# Designing a Minibinder Against a Strand With a Lone Lysine

One lysine stands out on this target. It sits on a strand between an alanine and a phenylalanine, a positive charge in mostly greasy company. A binder here has to satisfy that charge and still cover the oily surface around it.

The target is the ApeI dehydratase-like domain-containing protein from Desulfobacterales, and the binder is an 84-residue minibinder. Nothing here was measured in a lab: the structures are computed, and each effect is called from a prediction model's own score for the interface.

Target sequence: MQEINKSMYDLSESPEGNITARFIFPPDFSGFKGHFPGRPVLPGVCKIQAVIAMIEKWHKKNVCLMEISMAKFFAPVCDNQEIIISSGKLDKVSDGTKIRASVTSGGKKIAELQLKLSVR

Starting binder sequence: ELSEEEIEAFQEFAKLVFSAVDPEFGDLDMKIRPIGPNEVELTISDDEGNTRTERLRLSEMADLSPEEINRLIEQMYEGLLPEQ

The predicted pose of the binder on its target:
């Protein structure tokens, strides 16, 4: 999680009122280790963790993943490839809130996620 | 209502699944939902409405290698059904 935060920049609110941030994962990012030999590809779990990290930083609250309601992956992410993550805001602070998030790169879909989150 | 320990076990399973198998390049949906103290529901769906659901014991999944997890998911993908 801390390594993922180091890859996050330009955290802001989009024109649509969503939370957005950019991420670039360097070649030595631990998530590439063993995934896959000779072809670094960002694991799906790291995309999910990045969404959570973005939400935590925006709200300045710790967040717990309660359920993966939907995870759909369209394209891989390589080392040094910039992605943009966009998500809804937390509506409630105590019980699980369903958050929809998208991951894009160069205007193309990378992933769509729906996560159930609660505030610690 | 799940305890903190049960939520952590779910999170470790989810981490294992999405680290071992990344369903890239597909119109395949994955859902992971905790349904009990030692039980998780894993659902795989495609864009045509075909779905496959397995109810798994977290304690048993913790004993599996990444290759065994990958094989489970591949078998679920091959066994997709038009309903349920």
């Amino acid at each position: 999680m801390q390594e993922i935060n180091k890859s996050m920049y330009d955290l802001s609110e989009s024109p649509e009122g969503n939370i957005t941030a950019r991420f670039i994962f360097p070649p030595d990012f631990s998530g590439f280790k063993g995934h896959f030999p000779g072809r670094p590809v960002l694991p799906g779990v790291c995309k999910i963790q990045a969404v959570i990290a973005m939400i935590e930083k925006w709200h300045k609250k710790n967040v717990c993943l309660m359920e993966i309601s939907m995870a759909k992956f369209f394209a891989p992410v390589c080392d040094n490839q910039e992605i943009i993550i966009s998500s809804g805001k937390l509506d409630k602070v105590s019980d699980g809130t369903k958050i929809r998030a998208s991951v894009t790169s160069g205007g193309k879909k990378i992933a769509e996620l729906q996560l159930k989150l609660s505030v610690r | 209502e799940l305890s903190e320990e049960e939520i952590e076990a779910f999170q470790e399973f989810a981490k294992l699944v999405f680290s071992a198998v990344d369903p890239e390049f597909g119109d395949l949906d994955m859902k992971i939902r905790p349904i009990g103290p030692n039980e998780v529901e894993l659902t795989i769906s495609d864009d045509e409405g075909n779905t496959r659901t397995e109810r798994l014991r977290l304690s048993e999944m913790a004993d599996l290698s990444p290759e065994e997890i990958n094989r489970l998911i591949e078998q679920m993908y091959e066994g997709l059904l038009p309903e349920q």

The lysine is the target's Lys72. In the starting model, the binder's Asp47 forms a salt bridge with it. Binder helix 1 lays Ile7, Phe10 and Phe18 over the target's strands, with Phe18 reaching Val45, Ile48, Ile68, Ala71 and Phe73. Binder strand 1 pairs its backbone with the target's Ala71 and Ile68 through Met30 and Ile32. This is the first template.

## Pro23 to Gly and Phe25 to Tyr

Problem: Both residues sit in the binder loop between helix 1 and strand 1. Can it take a more flexible residue and a more polar ring?

Solution: This mutant is a poorer predicted binder, so the template stays. Pro23 had no steady target contact and Phe25 only grazed Phe73. The mutant's pose is too uncertain to read, so the contacts don't explain the loss.

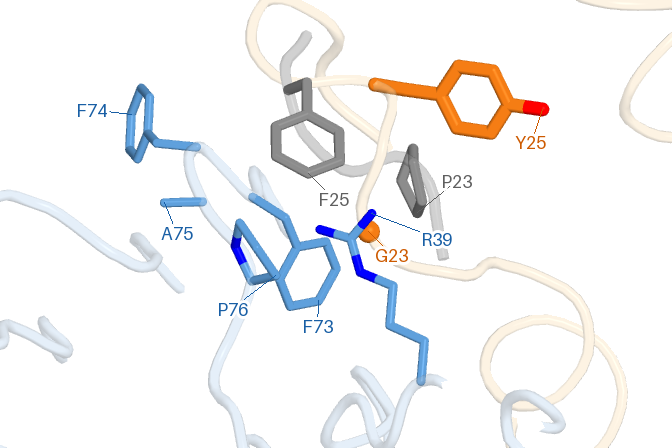
Pro23 to Gly and Phe25 to Tyr, laid onto the earlier pose near target residues Arg39, Phe73 and Pro76, with old side chains gray, new ones orange and the target's blue. In every panel, a dashed line is a polar contact in that particular model; the description keeps to bonds found in a majority of the models.

## Phe25 to Leu and Arg33 to Ala

Problem: What happens when the loop loses its ring and strand 1 loses a positive charge?

Solution: The modelled interface deteriorates. Leu25 drops the light touch on Phe73. Ala33 still rests against Glu67, but without the charge that suits an acidic neighbor, which may be part of the cost. New contacts from Ile7 to Cys64 and Pro23 to Pro76 don't make up for it.

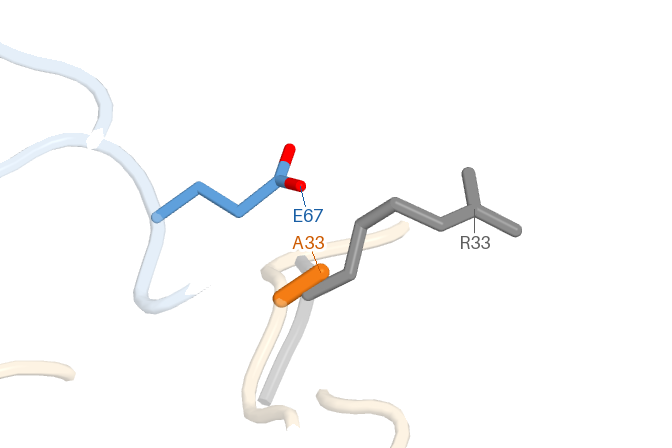
Arg33 to Ala beside the target's Glu67.

## Glu24 to Lys and Asp47 to Thr

Problem: Two acidic loop residues are replaced, one by a base and one by a neutral side chain. Does the interface need their charge?

Solution: The mutant is a far poorer predicted binder. Glu24 had no steady contact in this template, whereas Asp47 held the salt bridge with Lys72. Threonine has no charge to offer that lysine, a likely factor, though no reliable pose shows what replaces the bridge.

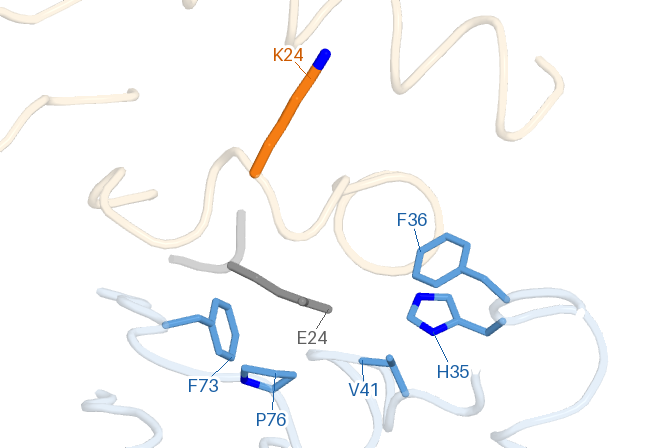
Glu24 to Lys, laid onto the earlier pose near target residues His35, Val41, Phe73 and Pro76.

## Phe10 to Asn and Phe25 to His

Problem: Phe10 lies on helix 1 and Phe25 in the loop. Can both aromatic side chains give way to more polar ones?

Solution: The modelled interface deteriorates badly. Phe10 had covered Leu65, Met66 and Glu67, while Phe25 merely brushed Phe73. Asparagine is smaller and polar, so it probably covers Leu65 and Met66 poorly. The new pose is not trustworthy enough to confirm this.

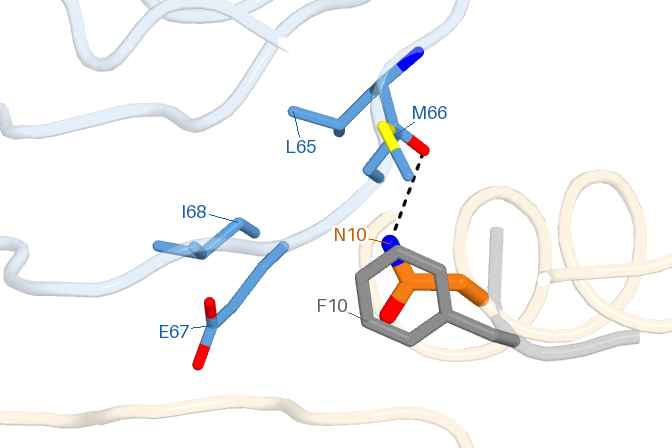
Phe10 to Asn facing the target's Leu65, Met66, Glu67 and Ile68.

## Glu24 to Ser and Val40 to Ile

Problem: Loop residue Glu24 is shortened, and Val40, on strand 2, is enlarged. Do they matter?

Solution: They do here: the mutant is a far poorer predicted binder. Yet neither original residue had a steady target contact, and the mutant has no dependable pose. The contacts offer no explanation.

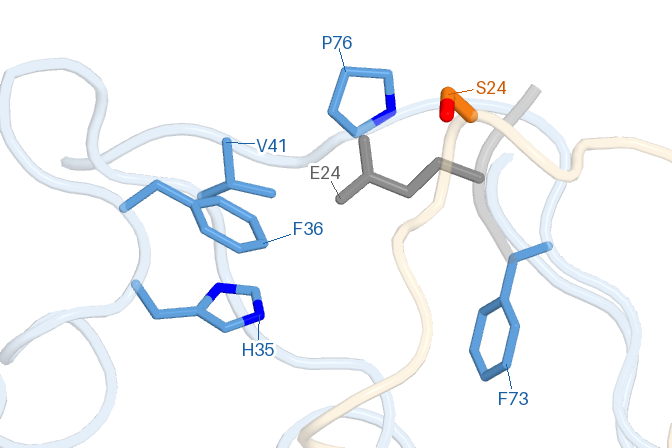
Glu24 to Ser, laid onto the earlier pose near target residues His35, Val41, Phe73 and Pro76.

## Leu28 to Lys and Pro34 to Lys

Problem: Strand 1 receives a lysine near each end. Does added positive charge help?

Solution: No, the predicted interface is much worse. Leu28 had lightly touched Ala71 and Lys72, and Pro34 had sat against Glu67. A lysine at 28 would bring like charge toward Lys72, a plausible penalty, but the model settles on no clear pose and the two mutations can't be separated.

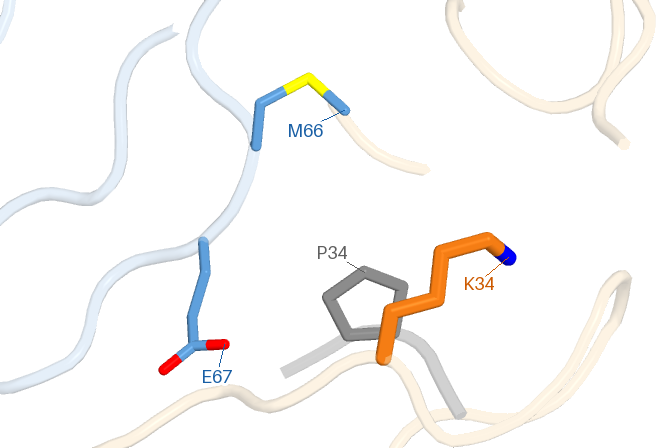
Pro34 to Lys, laid onto the earlier pose beside the target's Met66 and Glu67.

## Gly26 to Glu and Asp47 to Tyr

Problem: A loop glycine gains an acid while Asp47 becomes a large aromatic. Can the negative charge effectively move?

Solution: The mutant is a far poorer predicted binder. Gly26 had only skimmed Lys72 and Phe73, and Asp47 had held Lys72 by a salt bridge. Tyrosine lacks the charge for that bridge, which may contribute. With no firm pose, nothing shows Glu26 taking over.

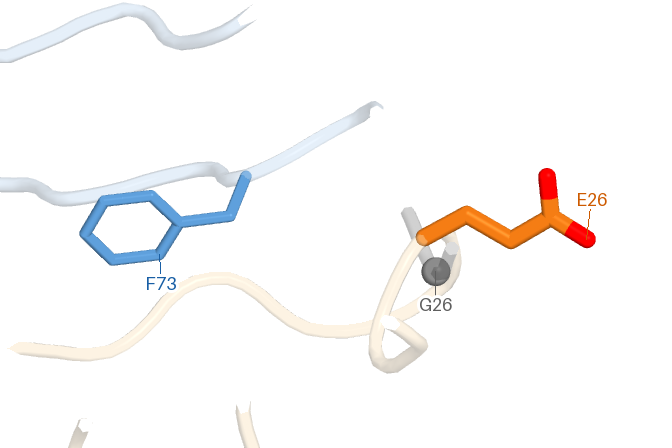
Gly26 to Glu near the target's Phe73.

## Ser19 to Thr and Leu28 to Tyr

Problem: Ser19 ends helix 1 and Leu28 begins strand 1. What do slightly more bulk and a new ring do?

Solution: The mutant is a better predicted binder, and both mutations enter the template. Ser19 had only grazed His35 and Val45; at Thr19, the binder's backbone hydrogen-bonds to His35. Tyr28 touches Ala71 and Lys72 as lightly as leucine did. The new hydrogen bond may help, but the pair was tested together.

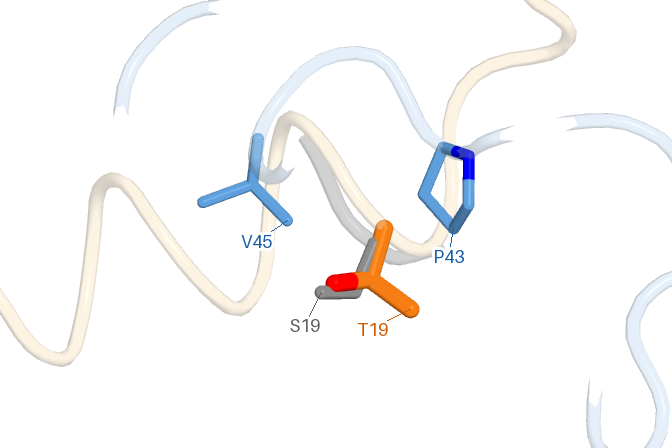
Ser19 to Thr near the target's Pro43 and Val45.

## Asp29 to Ser and Met30 to Phe

Problem: Two neighbors on strand 1 change, one losing its charge and the other gaining a ring. Does the strand still pair?

Solution: It does, and the modelled interface improves, so Ser29 and Phe30 join the template. Asp29 had packed against Met70 and Lys72, while Ser29 only skims Met70 and Ala71. Phe30 keeps the backbone hydrogen bond with Ala71. These contacts don't account for the gain.

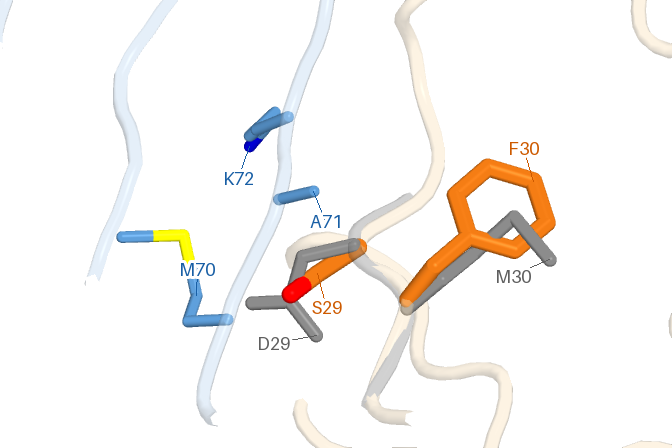
Met30 to Phe and Asp29 to Ser along the target's Met70, Ala71 and Lys72.

## Glu24 to Ala and Phe25 to His

Problem: In the current template, how much do these two loop side chains contribute?

Solution: Little, it seems: the prediction is about level with the template, which stays. Glu24 now forms a salt bridge with Arg39 and packs against Pro76. Ala24 gives up the bridge and lightly touches Phe74 and Pro76. His25 grazes Phe73 just as phenylalanine did.

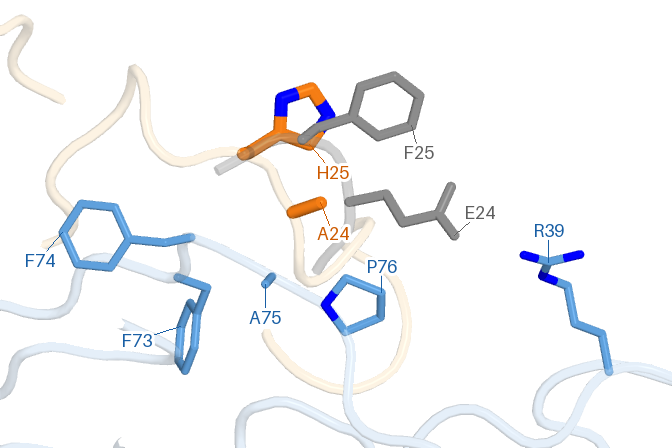
Glu24 to Ala and Phe25 to His near the target's Arg39, Phe73, Phe74, Ala75 and Pro76.

## Gly26 to Ile and Phe30 to Leu

Problem: Can the loop take a bulky greasy residue while strand 1 swaps its ring for leucine?

Solution: The predicted interface is essentially unchanged, and the template is kept. Gly26 had a backbone hydrogen bond with Phe73; Ile26 packs against that residue instead, joined by Pro23. Leu30 retains the backbone bond with Ala71. The added greasy contact may offset the lost hydrogen bond.

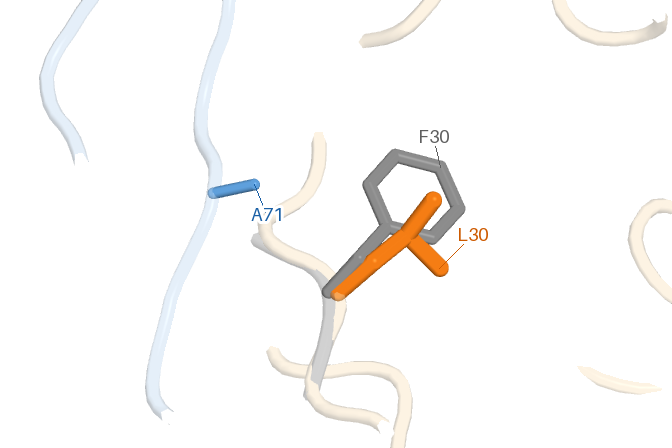
Phe30 to Leu beside the target's Ala71.

## Gly26 to Ala and Arg33 to Glu

Problem: Alanine is a small step from glycine, but glutamate reverses the charge at 33. Does the site accept both?

Solution: The mutant is a poorer predicted binder. Ala26 trades the backbone bond with Phe73 for packing on Phe74. Glu33 still lies against Glu67, where arginine had been, and now brings like charge. That repulsion is a reasonable suspect.

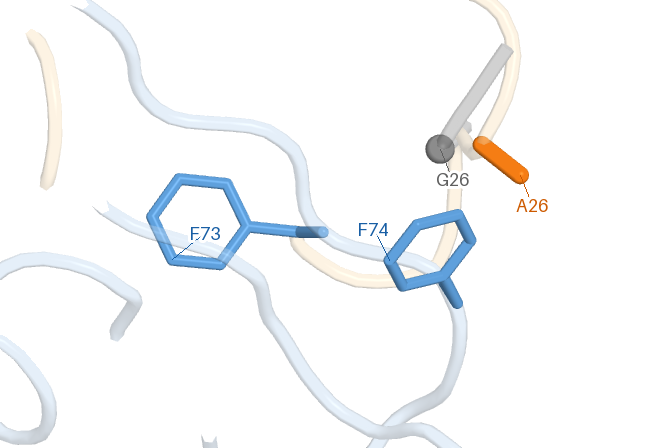
Gly26 to Ala near the target's Phe73 and Phe74.

## Phe18 to Tyr and Asp47 to Glu

Problem: Both mutations look conservative: one hydroxyl added on helix 1, and a longer acid in the loop. Are they tolerated?

Solution: The modelled interface deteriorates sharply. Tyr18 still covers Gly44, Val45, Ile48, Ile68, Ala71 and Phe73 but loses the backbone hydrogen bonds with Gly44 and Val45. Glu47 only grazes Lys72, where Asp47 had a salt bridge. A polar hydroxyl may sit badly among those greasy residues, though either change could be to blame.

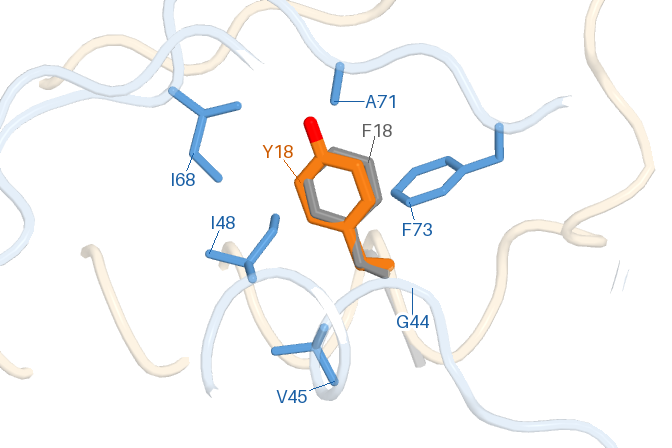
Phe18 to Tyr among the target's Gly44, Val45, Ile48, Ile68, Ala71 and Phe73.

## Pro23 to Ala and Gly26 to Ala

Problem: Can the loop carry alanine at both positions?

Solution: Yes, with no real change in the prediction; the template stands. Pro23 had packed against Val41, and Ala23 leans on Ala75 instead. Ala26 loses the backbone bond with Phe73 and lightly touches Lys72, Phe73 and Phe74. Val21 now packs on Phe73, which may compensate.

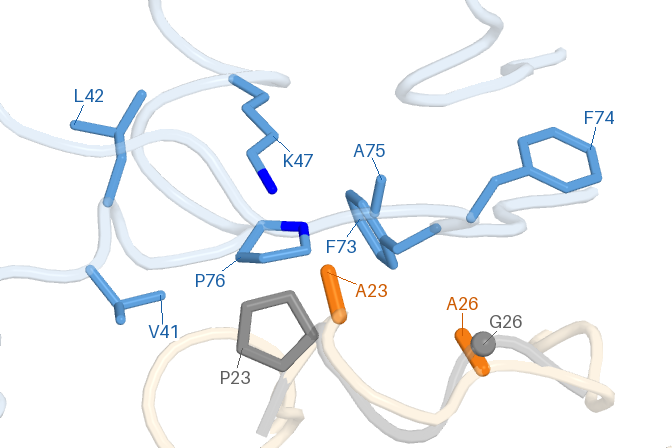
Pro23 to Ala and Gly26 to Ala near the target's Val41, Phe73, Phe74, Ala75 and Pro76.

## Glu24 to Val and Lys31 to Tyr

Problem: A loop acid becomes greasy, and a strand 1 lysine becomes aromatic. Does more hydrophobic surface pay?

Solution: The mutant is a far poorer predicted binder. Val24 loses the Arg39 salt bridge and swaps Pro76 for Ala75. Tyr31 adds Met70 to lysine's contact with Ser69. Phe18 also loses its backbone bond with Val45. Losing the salt bridge alone is a weak explanation, since Ala24 lost it too at no clear cost.

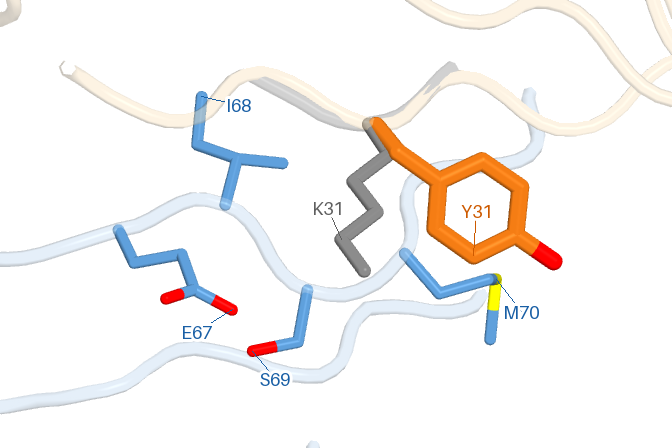
Lys31 to Tyr along the target's Glu67, Ile68, Ser69 and Met70.

## Phe10 to Lys and Glu24 to Phe

Problem: Here helix 1 gains a charge and the loop gains a ring. Can aromatic bulk move from one to the other?

Solution: The prediction is far worse, and the binder shifts on the target. Lys10 keeps only Met66 of the Leu65, Met66 and Glu67 contacts, while Phe24 finds no steady partner. Contacts from Ile7, Gln11 and Lys15 disappear, though Phe30 gains packing on Ala71. A charged side chain is probably a poor cover for Leu65 and Met66.

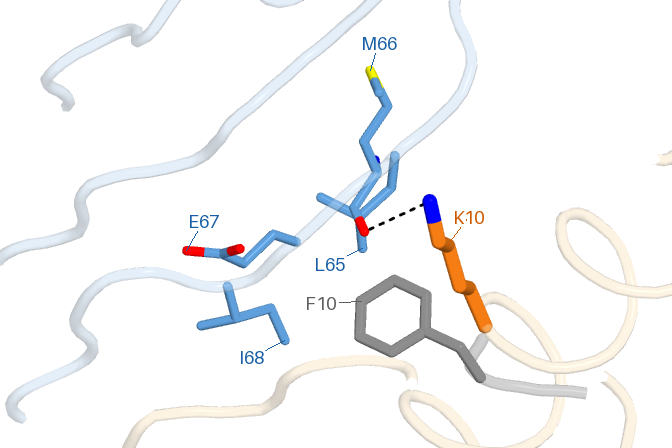
Phe10 to Lys facing the target's Leu65, Met66, Glu67 and Ile68.

## Lys31 to Asn and Pro34 to Ile

Problem: Do a hydrogen-bonding side chain and a greasy one improve strand 1?

Solution: The mutant is a far poorer predicted binder, despite new bonds. Asn31 still packs on Ser69 and adds hydrogen bonds to Glu67 and to the backbone of Ile68 and Ser69. Ile34 loses proline's faint touch on Met66 and Glu67, and Glu24 no longer packs on Pro76. These modest losses don't explain so large a drop.

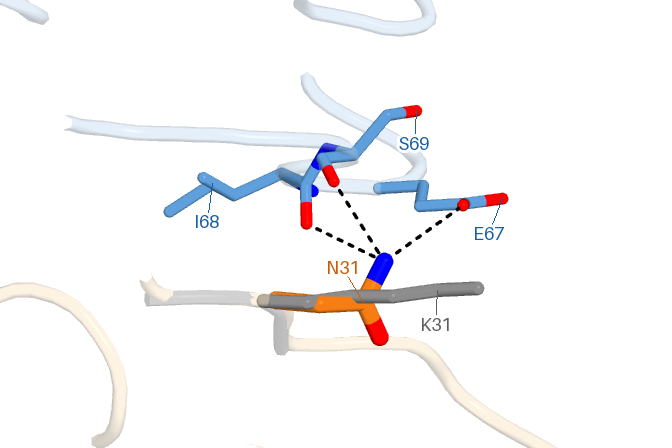
Lys31 to Asn near the target's Glu67, Ile68 and Ser69.

## Ile7 to Tyr and Lys31 to Arg

Problem: Helix 1 gains a ring near its start, and strand 1 exchanges one base for another. What changes?

Solution: The modelled interface improves, and Tyr7 and Arg31 enter the template. Ile7 had packed on Met66; Tyr7 covers Cys64 as well. Arg31 rests on Ser69 as lysine did. Gln11 now packs on Leu65 and Pro34 on Met66. The larger tyrosine may account for some of the gain, but arginine's share is unknown.

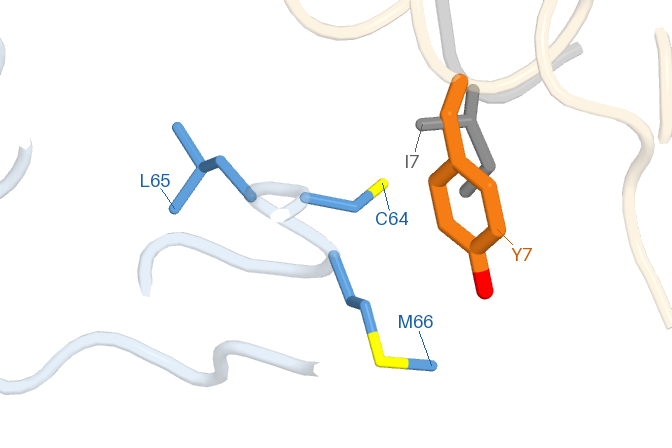
Ile7 to Tyr over the target's Cys64, Leu65 and Met66.

## Pro23 to Ala and Ile32 to Val

Problem: Can the loop and strand 1 both be trimmed slightly?

Solution: The prediction barely moves, so the template remains. Ala23 leaves Val41 for Ala75 and Pro76. Val32 keeps the backbone bond with Ile68 but not the packing. Bonds from Thr19 to His35 and Gly26 to Phe73 vanish, as does Phe18's packing on Gly44, while Val21 gains a backbone bond with Gly44 and packing on Phe73. Gains and losses may roughly cancel.

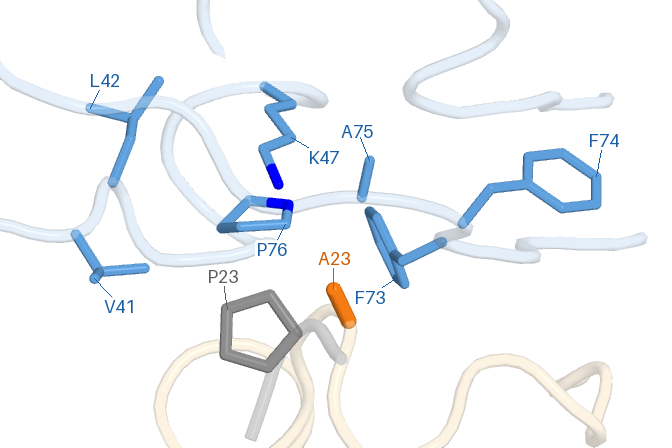
Pro23 to Ala near the target's Val41, Phe73, Phe74, Ala75 and Pro76.

## The best design

The overall best is the template with Tyr7, Thr19, Tyr28, Ser29, Phe30 and Arg31, a far better predicted binder than the starting design.

Final binder sequence: ELSEEEYEAFQEFAKLVFTAVDPEFGDYSFRIRPIGPNEVELTISDDEGNTRTERLRLSEMADLSPEEINRLIEQMYEGLLPEQ

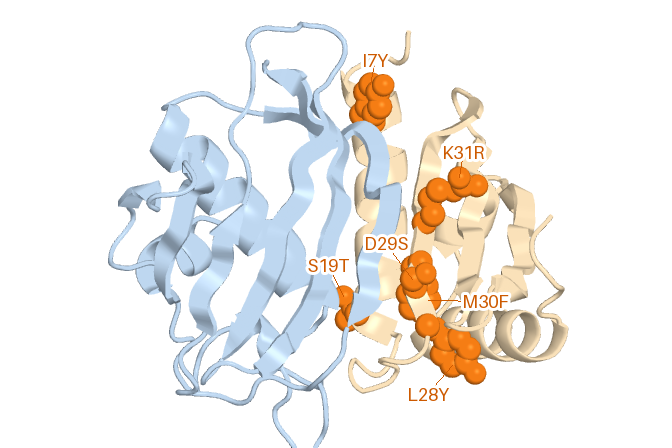
The whole final complex, with the target pale blue, the binder pale orange and the side chains that differ from the start as orange spheres.

## What this target wants from a binder

The predictions favor a greasy, aromatic face on binder helix 1. Phe10 belongs over Leu65 and Met66, and both polar replacements came with large losses. Phe18 fills the patch from Val45 to Phe73, and even an added hydroxyl is suspect. Tyr7 extends this cover to Cys64.

Charge matters at the edges. Asp47 suits Lys72; threonine, tyrosine and even glutamate there all came with large losses, always alongside another mutation. Arg33 suits Glu67, and neither alanine nor glutamate matched it. At 31, a basic residue looks safer than tyrosine or asparagine.

Strand 1 should keep its backbone pairing with Ala71 and Ile68. Phenylalanine or leucine serves at 30, and isoleucine or valine at 32. Pro34 is best left alone, as both replacements sat in much poorer mutants.

The loop is more forgiving, but not freely so. Alanine passes at 23 and, in one of two pairings, at 26. At 24, alanine is tolerated, while lysine, serine, valine and phenylalanine all appeared in much poorer mutants. Since every mutation was tested in a pair, these remain leanings, and extra hydrogen bonds alone are no promise of a better prediction.